# Designing a nanobody against a MarR-type protein

Our target is an HTH marR-type domain-containing protein from an unclassified Aeromicrobium.

Target sequence: MEPLGLLPREGAALLVLRSHGELTQARLGHHLGVDANTLVMILKKLESRGLVERRRDPVDRRRHLVGITVEGDDLRSQVDAAVEQVEARLLRRLDEDEMVTLRELLFLVDDVVGRHRRLAEDP

Starting nanobody sequence: DVQLVESGGGLVQAGGSLRVSCAASGRTSSTKIMGWFRQAPGKEREFVAAIYWPSGSTYYADSVKGRFTISRDSAKNTVYLQMNSLKPEDTAVYYCAATRSRTVSVRYRPEEYDYWGQGTQVTVSS

A model of the two together, with the target as the first chain:
Amino acid sequence: MEPLGLLPREGAALLVLRSHGELTQARLGHHLGVDANTLVMILKKLESRGLVERRRDPVDRRRHLVGITVEGDDLRSQVDAAVEQVEARLLRRLDEDEMVTLRELLFLVDDVVGRHRRLAEDP
Amino acid sequence: DVQLVESGGGLVQAGGSLRVSCAASGRTSSTKIMGWFRQAPGKEREFVAAIYWPSGSTYYADSVKGRFTISRDSAKNTVYLQMNSLKPEDTAVYYCAATRSRTVSVRYRPEEYDYWGQGTQVTVSS
């Protein structure tokens, strides 16, 4: 969680790309439910961190295909493994809906804790 | 302008082991994924295993998982494929390949690889 530094929709973009392979920007935006401007900002951040890459569609050079990189896939897997470990150890008495809800809350808490940790080294 | 040279192929009995190597030279710093493919007579070239050079992450075809191990020696720019519990259906020419792409979905597709070796024959007798 600490190495992520991603907002929820940025992490969702990696998951969608892992599941679908390469997608056009339009298709990715549709899956994420975000407008074009928001998507550009998401992709700019992910690209600057080397987590996705764009290439021109060889069939239609007016379009770009977006794909998850090995770094992006590895980062997403680290998140999934951490969540799965928490669920297995601490929350095995919860039903599936409760587990999904708590997992999403733990992602949000971890993101906030990670930011506070970095700021605390610079009081 | 990357050259790939495979070595280590040969004849081995079923159940045996063999290690093939692929030495990379030239402008290797831009290659990100290196992989092994194989081609049996009359068949299309198929994915065997790949390694992502920056992190060492590895990927395997289902048919070889648990039997084959891909590894690297960064100092020598060399990739290895350790093949254990070999079967007659593993008989093929084994090709080393490299691509500059970092996109995960590319690793399975031979058309996405920029550089290829000449291949080394692996024959598994029953």

Nothing here has been measured: every structure and every effect on binding is a model's prediction.

## The CDR3 and CDR2 loops

We begin with T103->R in the nanobody's CDR3, numbering sequentially along each chain. The parent sequence, meaning our best design so far, has no reliable placement on the target, so we cannot say what T103 touches. The variant's engagement with the target likely fades. Its placement is also uncertain, leaving no contacts to explain why.

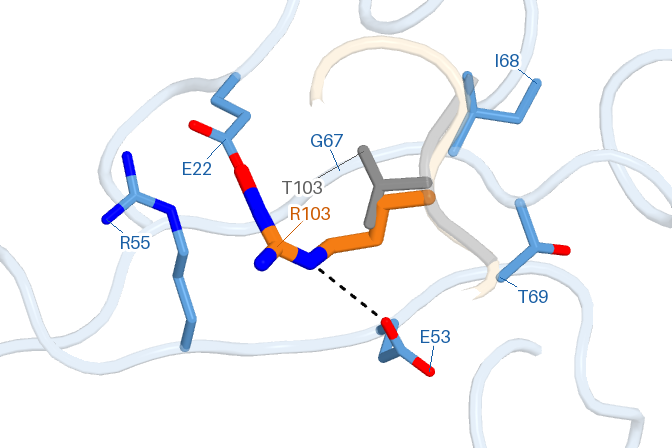
T103->R, with the old side chain in gray, the new one in orange, and target residues including E22, E53 and R55 in blue. Each close-up shows one of several predicted models, with close polar atoms joined by dashes; a bond that most other predictions lack is treated as absent in the text.

Over in CDR2, S55->Y puts an aromatic ring in place of a serine whose partners are unknown. Against the parent sequence, it likely loses on binding. The model again fails to settle on an arrangement.

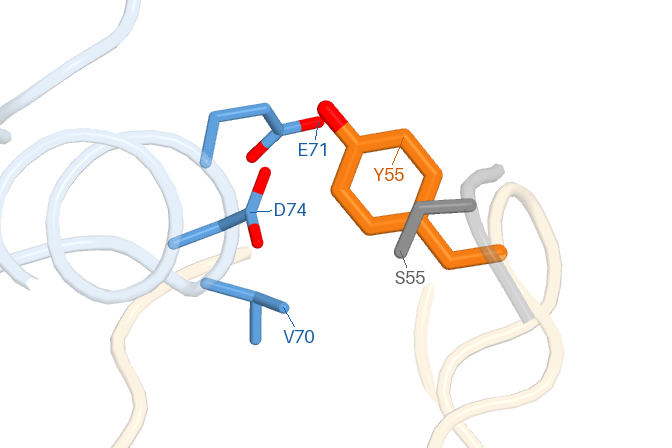
S55->Y with target residues V70, E71 and D74.

Back in CDR3, S105->K gives another unplaced serine a long, positively charged replacement. This makes the predicted interaction weaker than the parent's. Without a dependable structure, we cannot tell whether length or charge is responsible.

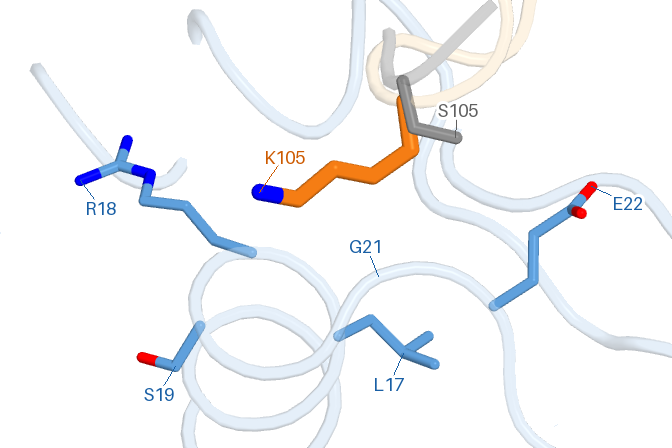
S105->K with target residues including R18, S19 and E22.

T103->Q revisits the threonine with a longer, neutral, polar side chain. Applied to the parent sequence, it is predicted to disfavor binding. Where the glutamine sits remains unclear.

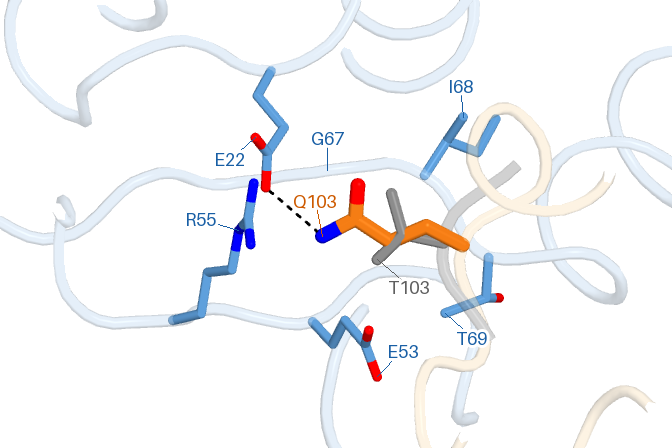
T103->Q with target residues including E53, R55 and G67.

What about a hydrophobic replacement for the CDR3 serine? With S105->I, computed binding comes out weaker than for the parent sequence, still without trustworthy contacts. We keep the starting nanobody as our parent.

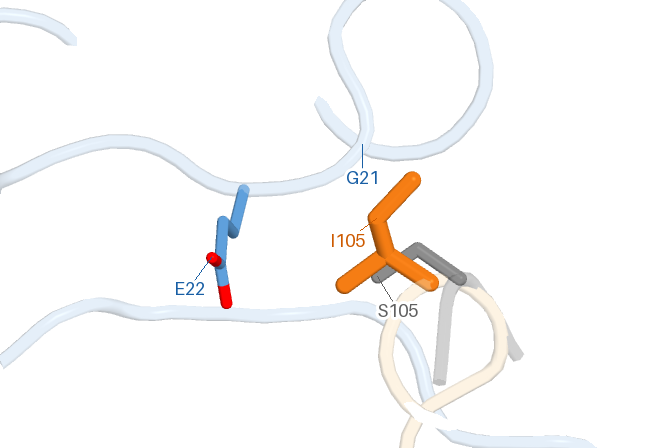
S105->I with target residues G21 and E22.

Further along CDR3, R107->I exchanges a flexible, charged arginine, also without assignable partners, for a compact hydrocarbon. Predicted binding goes up, and by a lot. The nanobody now has a credible placement, although I107 only grazes the target's V70. So light a touch hardly explains the gain; perhaps removing the arginine lets the loop settle. We carry this substitution forward.

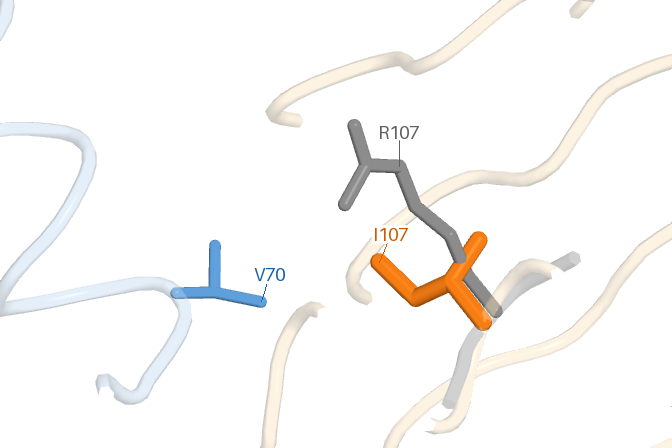
R107->I with target residue V70.

## The target's V70 helix and neighboring strands

Now consider Y52->I in CDR2. The tyrosine rests against the target's helical residues V70 and E71 and hydrogen-bonds to E71. This variant's engagement with the target likely fades sharply.

I52 lies against target V70 and D73, and the interface shifts around it. Nanobody K32 and I33 reach target V70, and nanobody P54 reaches target D74. Meanwhile, the nanobody's S57 loses its hydrogen bond to target D74, and its Y59 and R102 come away from target V70 and T69, respectively. The tyrosine's ring and hydroxyl may therefore help hold the whole binder in register.

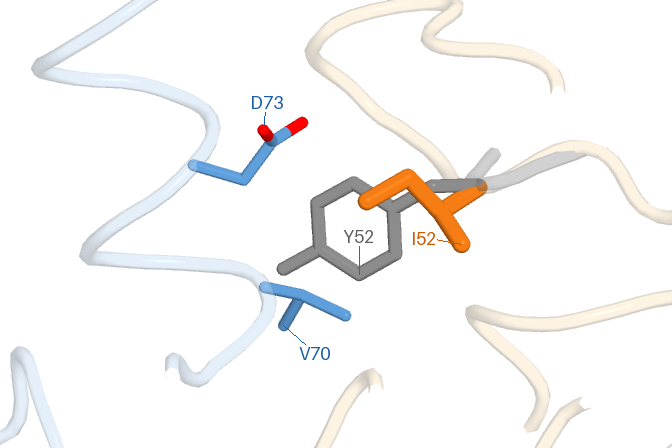
Y52->I with target residues V70 and D73, the old binder overlaid on the new pose.

Next is T103->I in CDR3. In the current parent, the threonine meets the target's strands, hydrogen-bonding to E53 and leaning on G67. Against that parent, the substitution likely wins on binding.

Isoleucine gives up the hydrogen bond but fits against target E22, E53, R55 and G67. Charged side chains have hydrocarbon stems, and covering them may be worth more than a bond that water could also supply. The parent sequence now carries R107->I + T103->I.

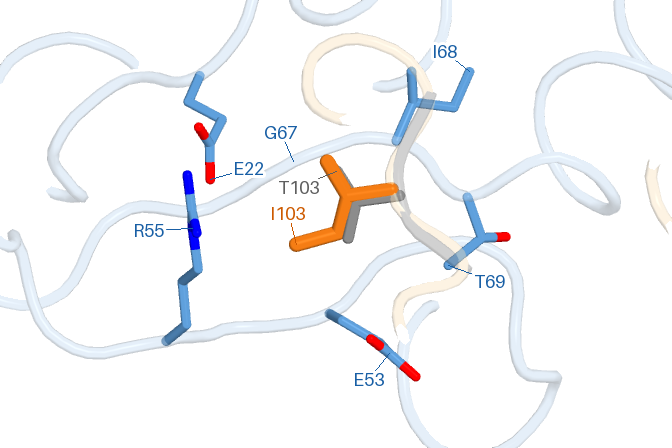
T103->I with target residues including E22, E53, R55 and G67.

In CDR2, S55->D replaces a serine that hydrogen-bonds to the target's D74. Relative to the parent sequence, it makes the modelled interaction weaker. The aspartate merely brushes target V70, and nanobody S57 also loses its bond to D74. A plausible cause is repulsion from a helix that is already acidic.

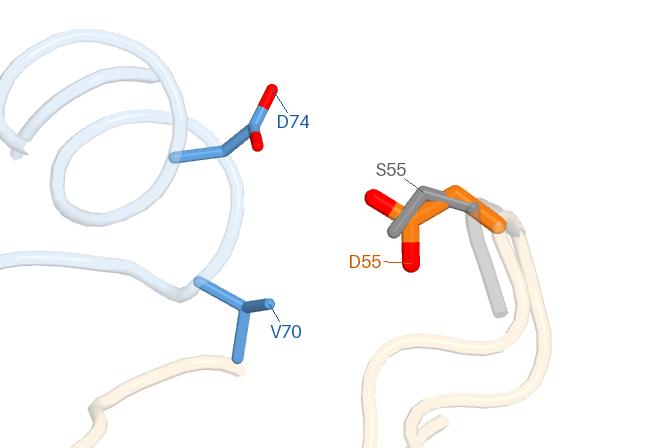
S55->D with target residues V70 and D74.

I103->F puts an aromatic ring where the CDR3 isoleucine meets target E22, E53, R55 and G67. Applied to the parent sequence, it is expected to disfavor binding strongly.

Phenylalanine keeps target E53, R55 and G67 but trades E22 for R54, while nanobody S105 comes to rest on E22. The contacts alone do not explain so large a loss. Shape may matter, with a broad, rigid ring fitting less well than a branched chain. I103 stays.

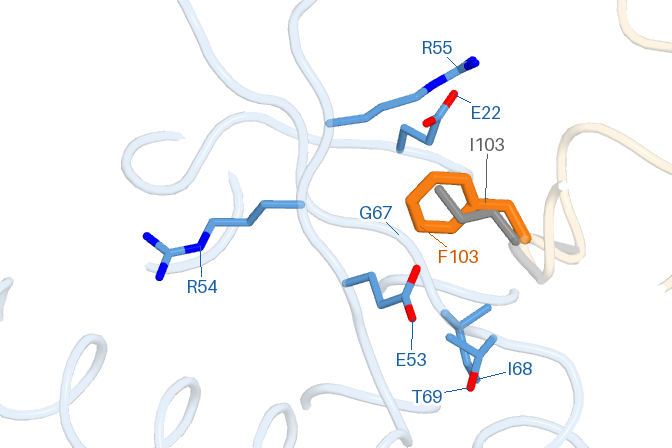
I103->F with target residues including E53, R54, R55 and G67.

We return to the CDR2 serine that bonds to target D74. With S55->K, predicted binding comes out about equal to the parent's. Lysine loses that bond and only skims target E71, but nanobody S57 keeps its hold on D74. This suggests that the S55 bond is dispensable, and that aspartate's trouble lies in its charge or its disturbance of S57. We retain the serine.

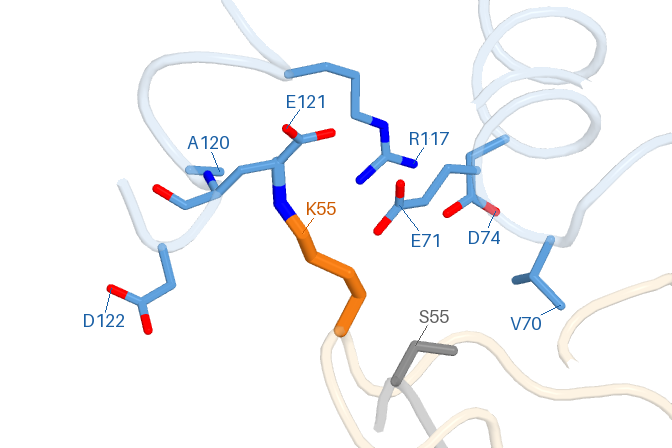
S55->K with target residues including V70, E71 and D74.

## Where CDR3 meets the target's backbone

R102->G removes a CDR3 side chain altogether. The arginine lies along target E53 and T69 and forms salt bridges with E53 and E71, while its backbone hydrogen-bonds to that of target V70. Predicted binding goes down steeply.

Glycine preserves the V70 link, and both its backbone and nanobody S101 bond to target E53. But the arginine's packing and salt bridges vanish. Nanobody S55 and Y59 also lose their bonds to target D74 and D73, and nanobody V104 no longer nestles against target I68. Lost surface and a floppier loop could both contribute.

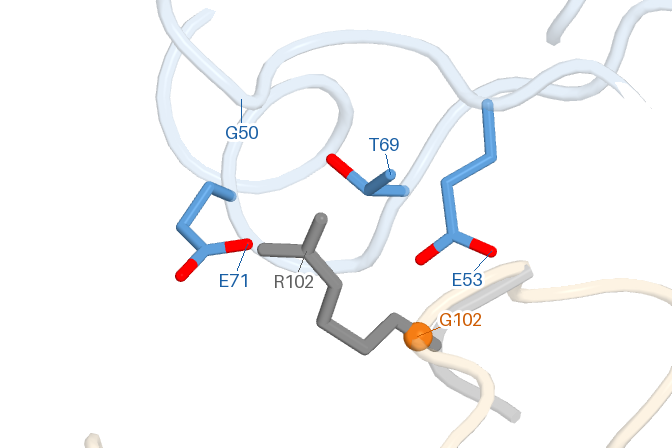
R102->G with target residues G50, E53, T69 and E71.

R102->W replaces that same salt-bridging arginine with a large, neutral ring. This variant's engagement with the target likely remains steady. Tryptophan covers target G50, T69 and E71, hydrogen-bonds to E53 and keeps the backbone link to V70. Positive charge thus seems optional if the side chain can span this surface and donate a hydrogen bond. The parent keeps R102.

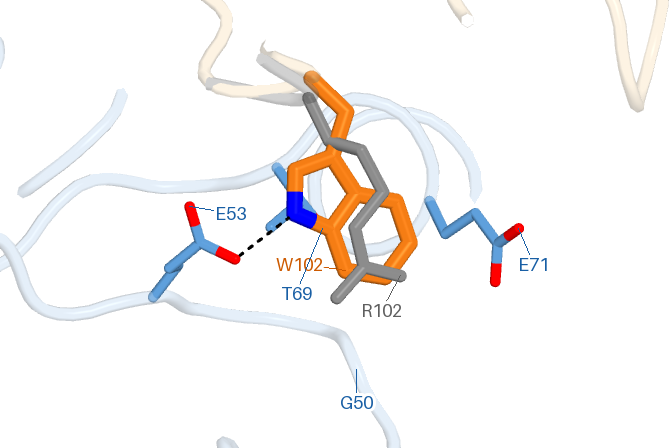
R102->W with target residues G50, E53, T69 and E71.

Nearby in CDR3, V104->W enlarges a valine that sits among target R18, I68, V70 and D73 and pairs with the backbone of I68. Against the parent sequence, this design likely loses on binding.

Tryptophan keeps the backbone pairing and adds a hydrogen bond to target D73, but leaves V70. The nanobody's S55 and Y59 lose their bonds to the helix, its R102 loses the salt bridge to target E53, and its E112 approaches the similarly charged target E22. The extra bulk probably pushes neighboring contacts out of alignment, and we keep valine.

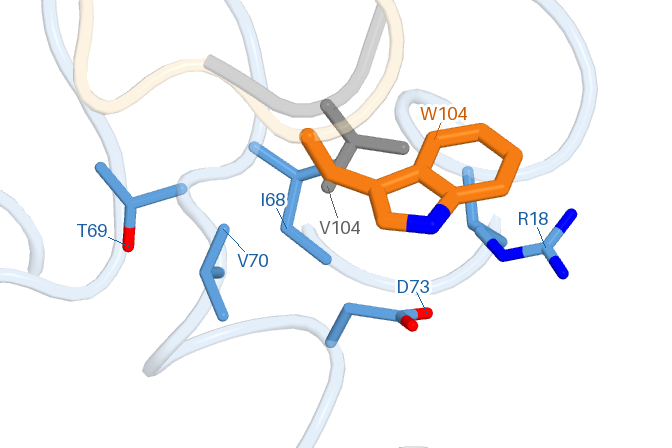
V104->W with target residues including R18, I68, V70 and D73.

## The acidic helix face and the base of CDR3

In CDR2, S57->R replaces the other serine that hydrogen-bonds to target D74. Relative to the parent sequence, it makes the predicted interaction neither stronger nor weaker.

On the target, the arginine lies against V70 and D74, forms salt bridges with D73 and D74, and hydrogen-bonds to S77. Nanobody S55, however, loses its bond to D74. That loss, plus the cost of immobilizing arginine and stripping away its water, may cancel the gains. S57 stays.

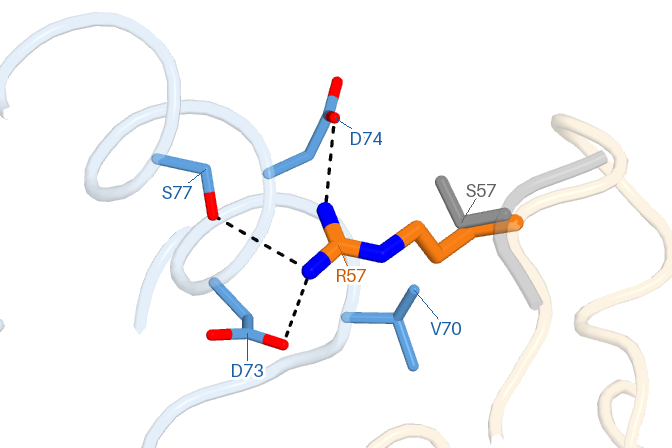
S57->R with target residues V70, D73, D74 and S77.

R100->K exchanges positive residues at a CDR3 position with no lasting target contact. Applied to the parent sequence, it is predicted to be binding-neutral. Lysine finds no stable partner either, which probably explains the tie, and the parent is unchanged.

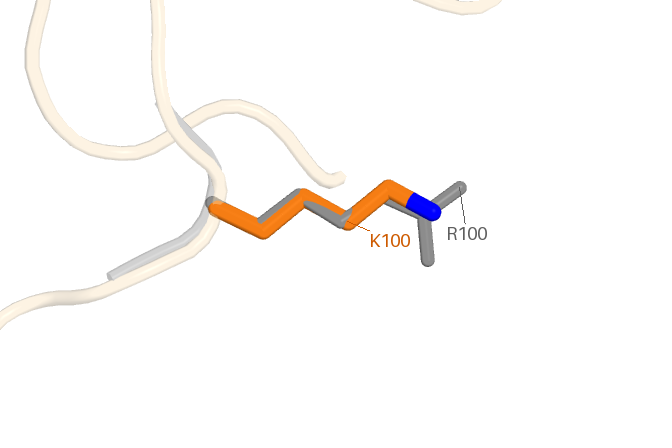
R100->K, with no target residue near enough to be drawn.

## What this target wants from a binder

The best design overall is R107->I + T103->I, with a confidently modelled interface and far better predicted binding than the start.

Final sequence: DVQLVESGGGLVQAGGSLRVSCAASGRTSSTKIMGWFRQAPGKEREFVAAIYWPSGSTYYADSVKGRFTISRDSAKNTVYLQMNSLKPEDTAVYYCAATRSRIVSVIYRPEEYDYWGQGTQVTVSS

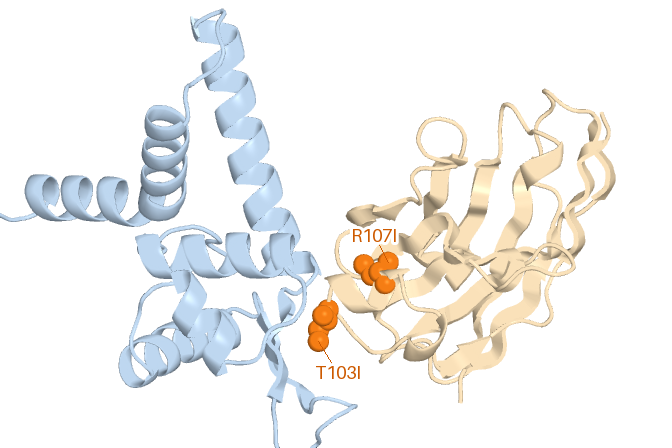
The whole final complex, with the target in pale blue, the nanobody in pale orange, and its substituted I103 and I107 side chains as orange spheres.

The predictions favor a CDR3 whose positions 102 and 104 pair with the target's backbone at V70 and I68. They favor a large hydrogen-bond donor, arginine or tryptophan, at 102, and branched hydrophobic residues beside it: isoleucine at 103 and valine at 104. At 107 they strongly prefer isoleucine to arginine, despite little direct contact. Around these, nanobody S105 hydrogen-bonds to target E22, while the nanobody's R109 and E112, neither of them varied, form salt bridges with target E22 and R55, respectively.

In CDR2, the predictions favor keeping Y52 against target V70 and E71. Hydroxyl-bearing side chains suit the acidic helix, with nanobody S55 and S57 bonding to target D74 and nanobody Y59 to target D73. Positive charge at 55 or 57 is tolerated without a predicted gain.

The model argues against isoleucine at nanobody position 52, aspartate at 55, glycine at 102, and large rings at 103 or 104. Tyrosine at 55, arginine or glutamine at 103, and lysine or isoleucine at 105 also fare worse, though we see them only in the starting background. For all the charge on this target surface, the predicted gains come from modestly sized hydrophobic side chains.